The binder in this study covers a mixed patch on a putative oxidoreductase from Actinomycetota. Helices and loops meet there, placing greasy side chains beside charged ones and exposed backbone.

Target sequence: MDLDLTDKRVLVTGGSKGIGRSMAQTLLTEGAKVAICARDADGLAAAAGELSASGEVHHRPTDMAVEGEPSALVEWAADQLGGLDIVVSNVSAMAGTDWTASVNVDLVRTDELLRAALGRMGDHEGANIVCIGSRAANTGAPRIPAYAAVKAATVSMVKSLALEVARRGIRVNVVSPGDIIFPGGTWDKAREEGGKLWESTVKQNPFRRLGTPEEVANVVAFLVSDRASFVTGANYLVDGGATTGLQI

Starting minibinder, 66 residues: GDDDDADFLFFIMFAAQYGPDPKSLLQQLRDVLDDDDDDDISDDVREMMREAIRLIEENDDDDDRR

Modelled complex:
């Protein structure tokens, strides 16, 4: 299947590392033009330098927690790319119990980002948004309640936005990763040691493994492509079946 | 239950590496361990929490760019 992403103009927030980096790489490999952001200017420039081997990439240091910065990022990205077709919203406070940071970054500043993006997107079938959720949105998570709550709120916010902008031909979806392992990361070190933490974690996944960032990026690439033209307001779990509750 | 603690451990290990405030997340994990009155946490889970703290601290020492 050809995703037909050549020359699509994409903003990926938080694209210097982790899942965001893999999404940026996958989209560039598919021929998209990509703008990325992160807080750490040096790490971001290094990531952009490496990504540039795969295509046109632009980068801007950005603190997504600061009012006005998400809007400025969108204006900059649209100017650099010559317009804006796709936004992948990936920045989170990742604050398990900090309600103020979680509500600000994951909800209030994300709404600012998405509203600014909708102002720069054309009314056409190819325009769309993906927000990165979490399987925590779909389960009880008593030790990380603020994170789980804002990830669940994101699913609701995306559904409402998808319905609001459908007449413009704009799609809005969530991709919700489960447990993902990164080369050289903490879970990779746990795997190399083979201790009780690793064995217990792996046993809980129906596939008896963790997912890769590329496995998440592939689903995102499909969802932002015209091959997903009838998909809007969806929440796509990418978790190997680890979330046992039904999505009704 | 043990499932709730597994989700917490995964989140902490991930967010300590890719999140903006790894020290706050490590402290949350330590606070859980220091609560000797929490009967819902098995000895096995407490051992896994200690392992997680060690791995996060060793990774932070190896990769001081977060």

The binder's first helix lies against target residues including M94, I144 and W187, while its third runs along K189, E193 and K196. All structures and binding effects here are computed, and none has been measured.

## Step 1: Q17G and Y18F

Binder Q17 rests on target G185 and hydrogen-bonds to the T186 backbone, while binder Y18 touches K17, G18 and F182. The double substitution ranks worse. G17 only grazes W187, F18 moves to M94, and the binder shifts, losing salt bridges to R135 and R143. Removing the glutamine may release an anchor, though either change could be responsible.

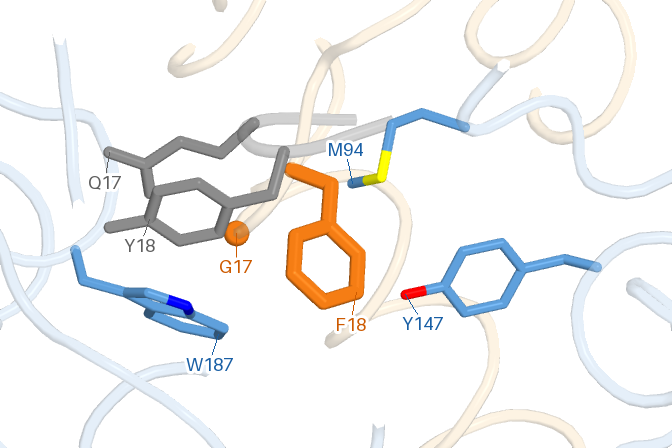
Y18F and Q17G near target M94, Y147 and W187, with the old binder laid onto the new pose, old side chains gray, new ones orange and target residues blue. Each close-up shows one of several predicted models, with close polar atoms joined by dashes; the description keeps to bonds found in a majority of the models.

## Step 2: Y18E and D34A

Binder Y18 again gives up its ring, and D34, which has no steady target contact, becomes alanine. Predicted affinity is essentially unchanged, so the starting design remains the running best. E18 lies against target M94 and F182, suggesting that this position can manage without an aromatic side chain.

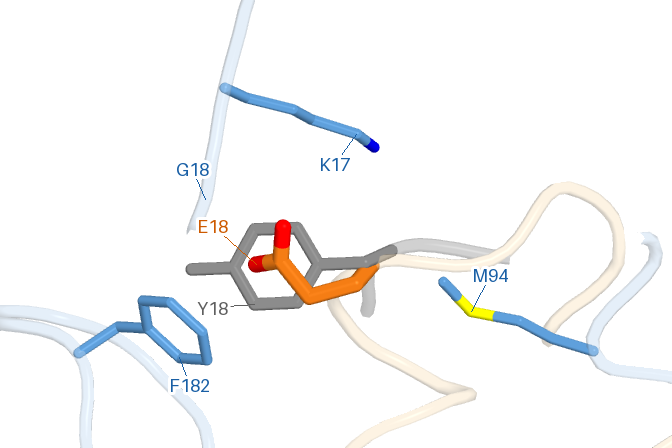
Y18E with target K17, G18, M94 and F182.

## Step 3: P20L

Binder P20 sits in the loop after the first helix, touching target A93. Leucine here is predicted to impair binding and is dropped. It meets M94 instead, and the pose shifts at the cost of salt bridges from binder D5 and D7. The branched side chain may fit only if the binder moves.

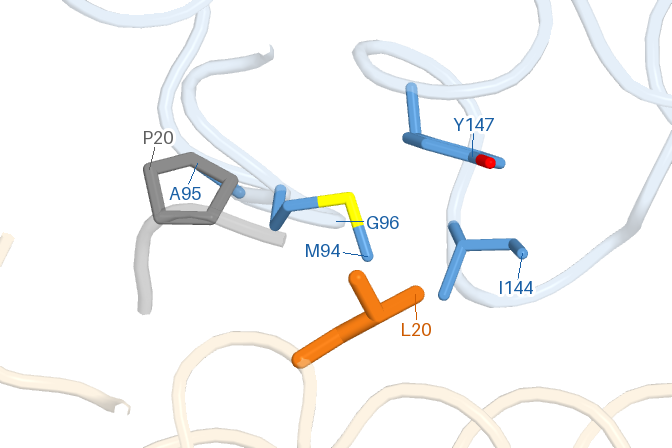
P20L near target M94, A95, G96, I144 and Y147, with the old binder laid onto the new pose.

## Step 4: F8L, D38N and E51G

Binder F8 lies against target R143 and I144, D38 pairs with R143, and E51 touches L197 and bonds to its backbone. This variant ranks far worse and is discarded. It cannot be placed reliably on the target, so no contacts explain the result. A smaller side chain, a lost charge and a helix-weakening glycine are all possible causes.

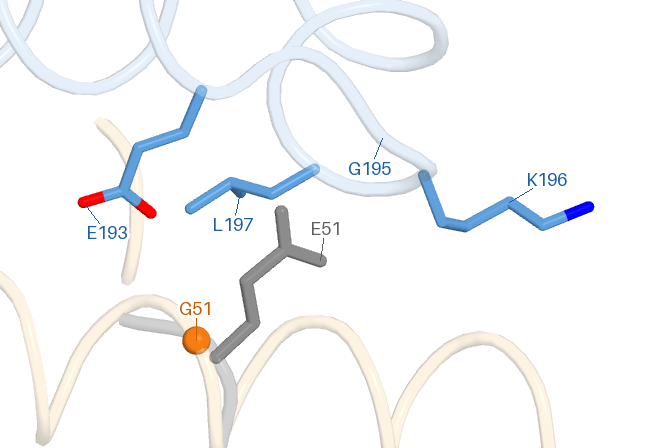
E51G with target E193, G195, K196 and L197.

## Step 5: A6L and D7F

In the first helix, A6 just brushes target Q204 and D7 forms a salt bridge with R135. Predicted affinity increases, making this the running best. L6 remains peripheral, but F7 settles against R135, A136, T139, A141 and I144. The ring probably drives the gain by covering nonpolar surface that aspartate cannot, although it is not tested alone.

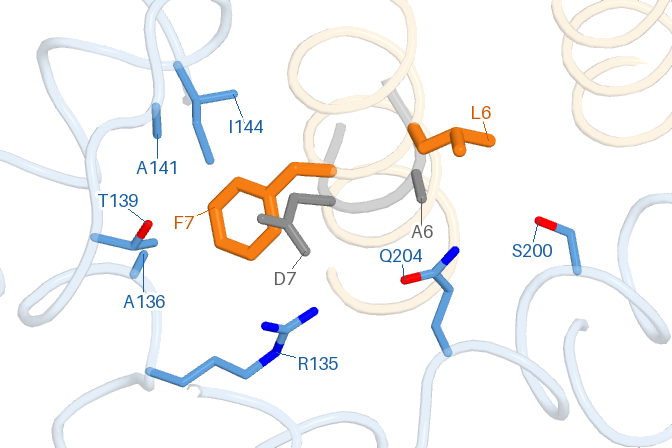
D7F and A6L with target R135, A136, T139, A141, I144, S200 and Q204.

## Step 6: Q17D, D39W and E58D

Binder Q17 rests on target G185, D39 has no lasting partner, and E58 sits near the like-charged E193. The variant ranks about level and is not kept. D17 hydrogen-bonds to T186, while W39 and D58 make no steady contact. A shorter polar residue at 17 seems able to hold this loop.

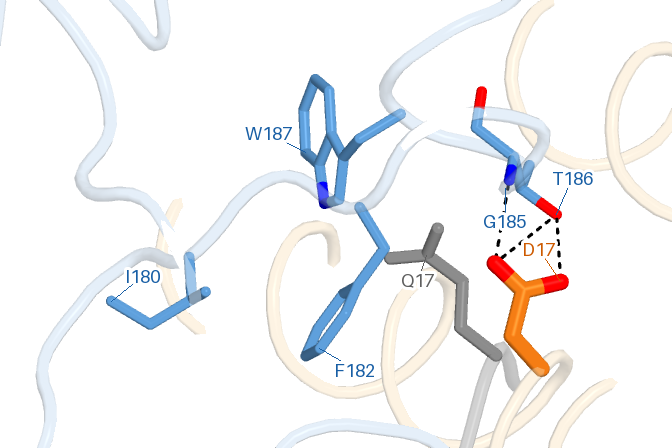
Q17D with target I180, F182, G185, T186 and W187.

## Step 7: R54V

Binder R54, in the third helix, forms a salt bridge with target E193. Valine leaves predicted binding much the same, and the running best stands. V54 has no steady partner, so the bridge probably contributes little, as is common for charge pairs exposed to water.

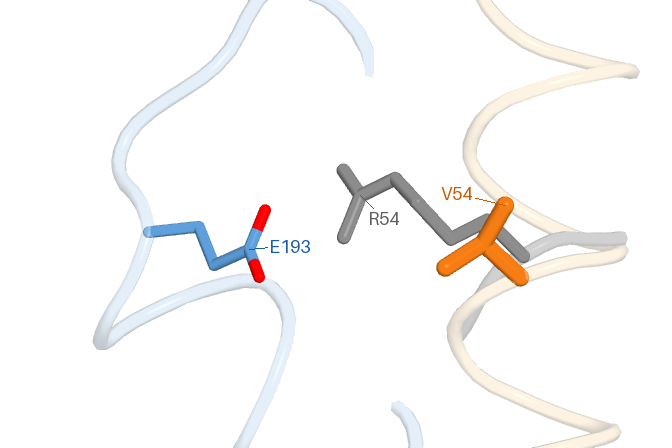
R54V with target E193.

## Step 8: P20M

Binder P20, against target A93, now becomes methionine. The substitution is expected to enhance affinity and is carried forward. M20 touches both A93 and M94, and binder Q17 gains hydrogen bonds to the I180 and F182 backbone. Unlike leucine, the flexible, unbranched chain may reach M94 without dislodging the helix.

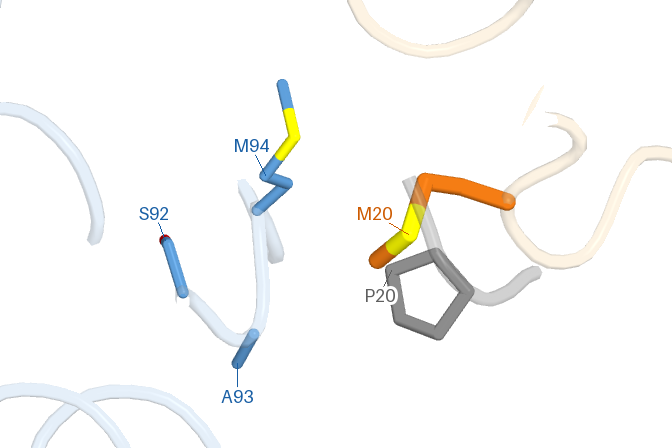
P20M with target S92, A93 and M94.

## Step 9: M13Q

Binder M13 nestles among target T186, W187 and L197, with a backbone hydrogen bond to T186. Glutamine gives a much poorer predicted binder, so methionine stays. Q13 bonds to the I180 backbone and touches F182 and W187, but leaves T186 and L197. Its new bond apparently cannot repay the lost hydrophobic packing.

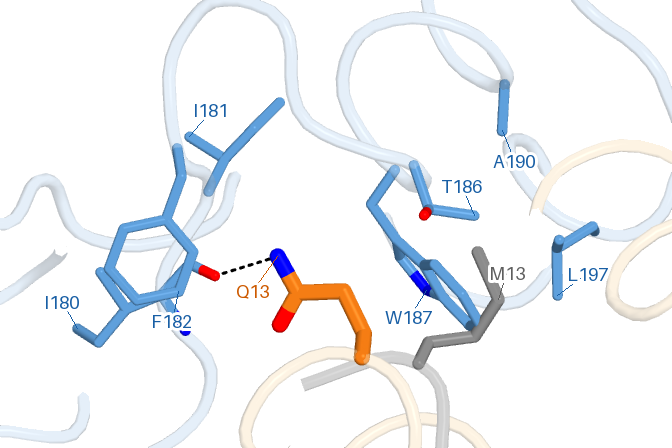
M13Q with target I180, I181, F182, T186, W187, A190 and L197.

## Step 10: F10Q, E47L and N59H

Binder F10 contacts target W187, T201 and Q204, E47 pairs with K196, and N59 touches T186 and hydrogen-bonds to K189. Together the substitutions rank better and become the running best. Q10 hydrogen-bonds to R135, T201 and Q204 while still touching W187. L47 lies along K196, and H59 against T186 and K189. An amide plausibly suits the polar groups around position 10, but the credit may be shared.

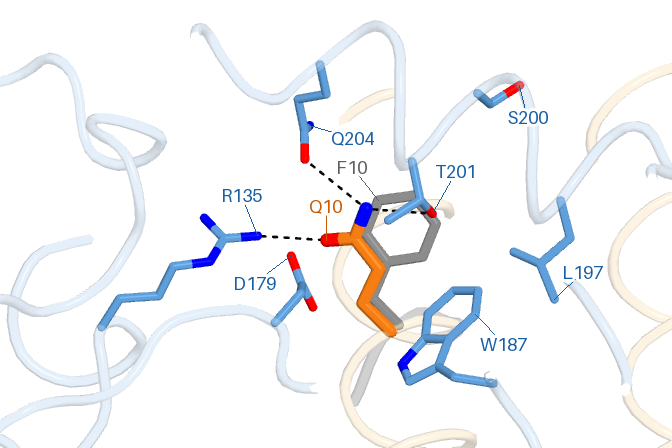
F10Q with target R135, D179, W187, L197, S200, T201 and Q204.

## Step 11: F8Q and E51R

Binder F8 covers target R143 and I144, while E51 hydrogen-bonds to the backbone of K196 and L197. Predicted affinity decreases sharply, and neither change is kept. Q8 loses I144, and R51 only skims G194 and G195. Arginine cannot accept hydrogen bonds as glutamate does, which may matter here. As in step 4, positions 8 and 51 change together, so their effects cannot be separated.

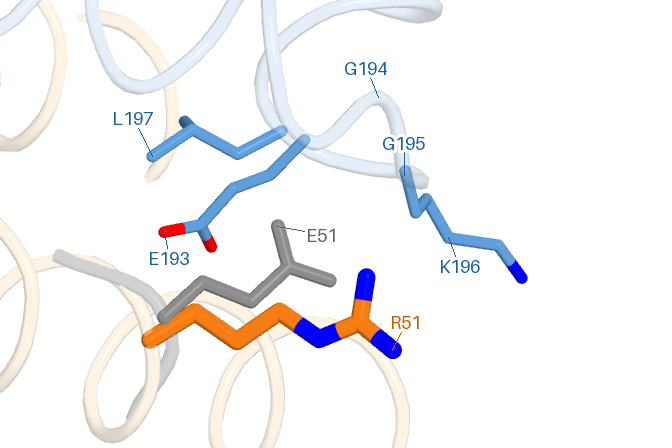
E51R with target E193, G194, G195, K196 and L197.

## Step 12: M13Q and Y18F

Binder M13 sits against target T186, W187 and L197. Y18 touches K17, G18, M94 and F182 and bonds to the I19 backbone. The pair ranks far worse and is set aside, with no dependable pose to inspect. Given step 9, M13Q could account for much of this, and losing the tyrosine hydroxyl may add to it.

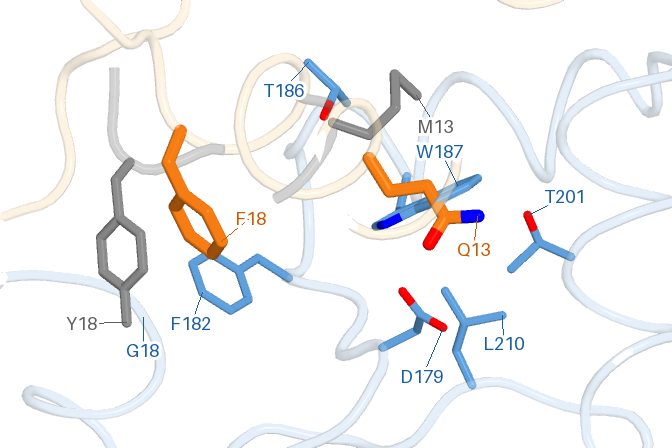
Y18F and M13Q laid onto the earlier design's pose, with target G18, D179, F182, T186, W187, T201 and L210.

## Step 13: Q17R

By now binder Q17 hydrogen-bonds to the backbone of target I180, F182 and W187. Arginine is expected to reduce affinity greatly, so glutamine remains. R17 leaves that loop and merely brushes target K17. It is probably too long for a niche that accommodates glutamine or aspartate.

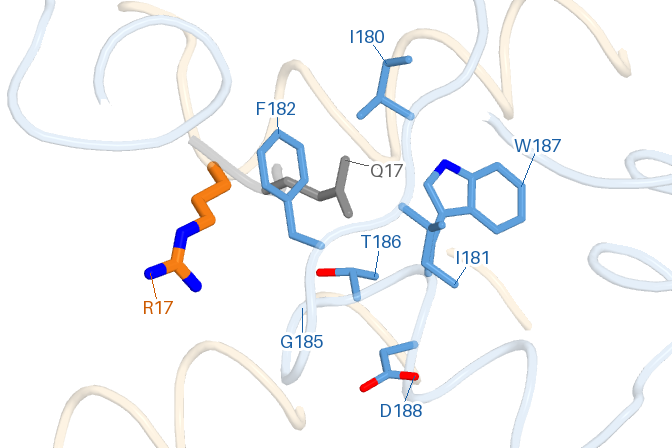
Q17R with target I180, I181, F182, G185, T186, W187 and D188.

## Step 14: L9I, F14D and Y18E

Binder L9 touches target L197, F14 contacts I19, M94 and F182, and Y18 lies by K17 and G18, bonding to the I19 backbone. The combination is predicted to improve binding and becomes the running best. I9 keeps L197, E18 keeps the I19 bond, and D14 hydrogen-bonds to W187 despite approaching the like-charged D179. That new bond may help, but the contacts do not fully explain the gain.

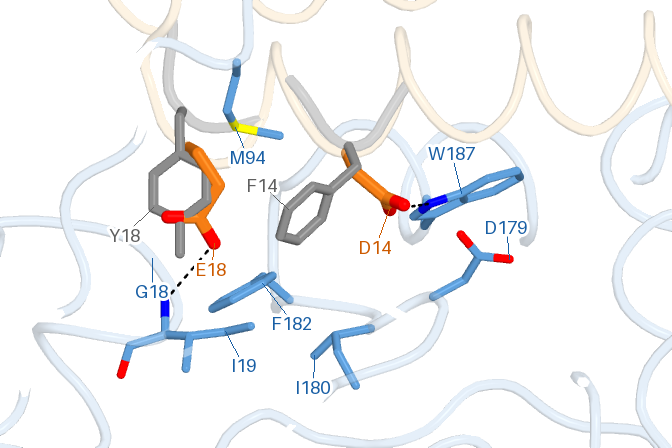
Y18E and F14D with target G18, I19, M94, D179, I180, F182 and W187.

## Step 15: L6A, Q10F and H59N

These substitutions restore starting residues. Binder L6 touches target S200, Q10 bonds to R135, T201 and Q204, and H59 rests on T186 and K189. The result is a poorer predicted binder and is not adopted. A6 scarcely reaches S200, N59 regains its K189 bond, and F10 packs widely without the amide's hydrogen bonds. This fits a polar preference at position 10, though it does not isolate one.

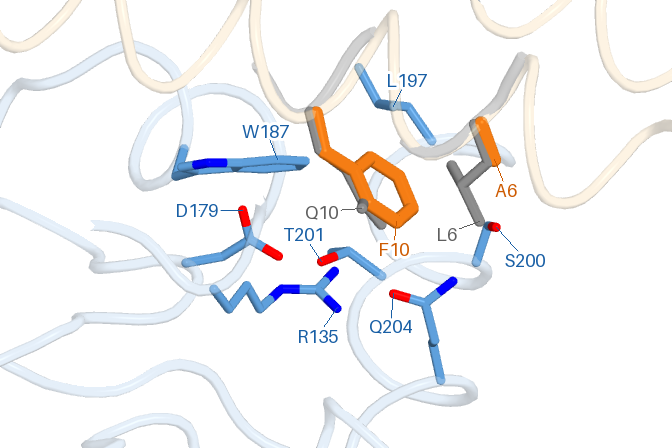
Q10F and L6A with target R135, D179, W187, L197, S200, T201 and Q204.

## What the target wants

The best design comes from step 14 and ranks far better than the start, with a confidently modelled interface. It carries A6L, D7F, L9I, F10Q, F14D, Y18E, P20M, E47L and N59H.

Final sequence: GDDDDLFFIQFIMDAAQEGMDPKSLLQQLRDVLDDDDDDDISDDVRLMMREAIRLIEEHDDDDDRR

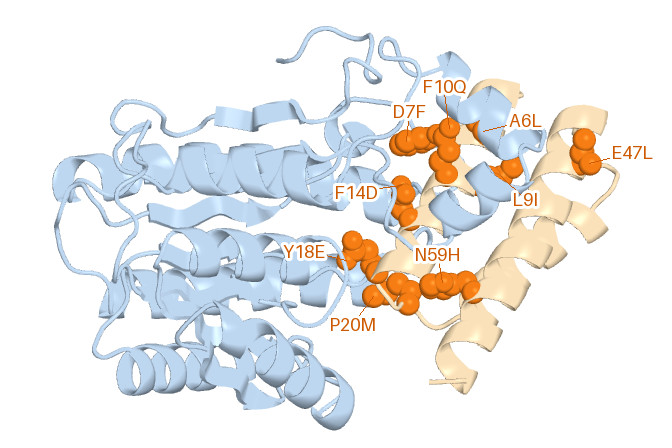
The final complex, with the target pale blue, the binder pale orange and side chains that differ from the start as orange spheres.

The predictions favor a first helix that mixes hydrophobic packing with well-placed polar groups. Single substitutions give the clearest support for methionine at binder position 13 against target W187 and L197, glutamine at 17 against the I180–W187 loop, and methionine at 20 beside M94.

Grouped substitutions suggest aromatic rings at binder positions 7 and 8 around target I144, glutamine at 10 toward R135, T201 and Q204, and glutamate at 51 against the K196–L197 backbone. Binder F11 also packs by M94 and Y147 but is never varied. Positions 14 and 18 accept acidic residues, and the salt bridge from 54 appears dispensable.

The predictions argue against glutamine at 13, arginine at 17, leucine at 20, and replacing F8 and E51 together. With less certainty, they also disfavor glycine at 17 and phenylalanine at 18.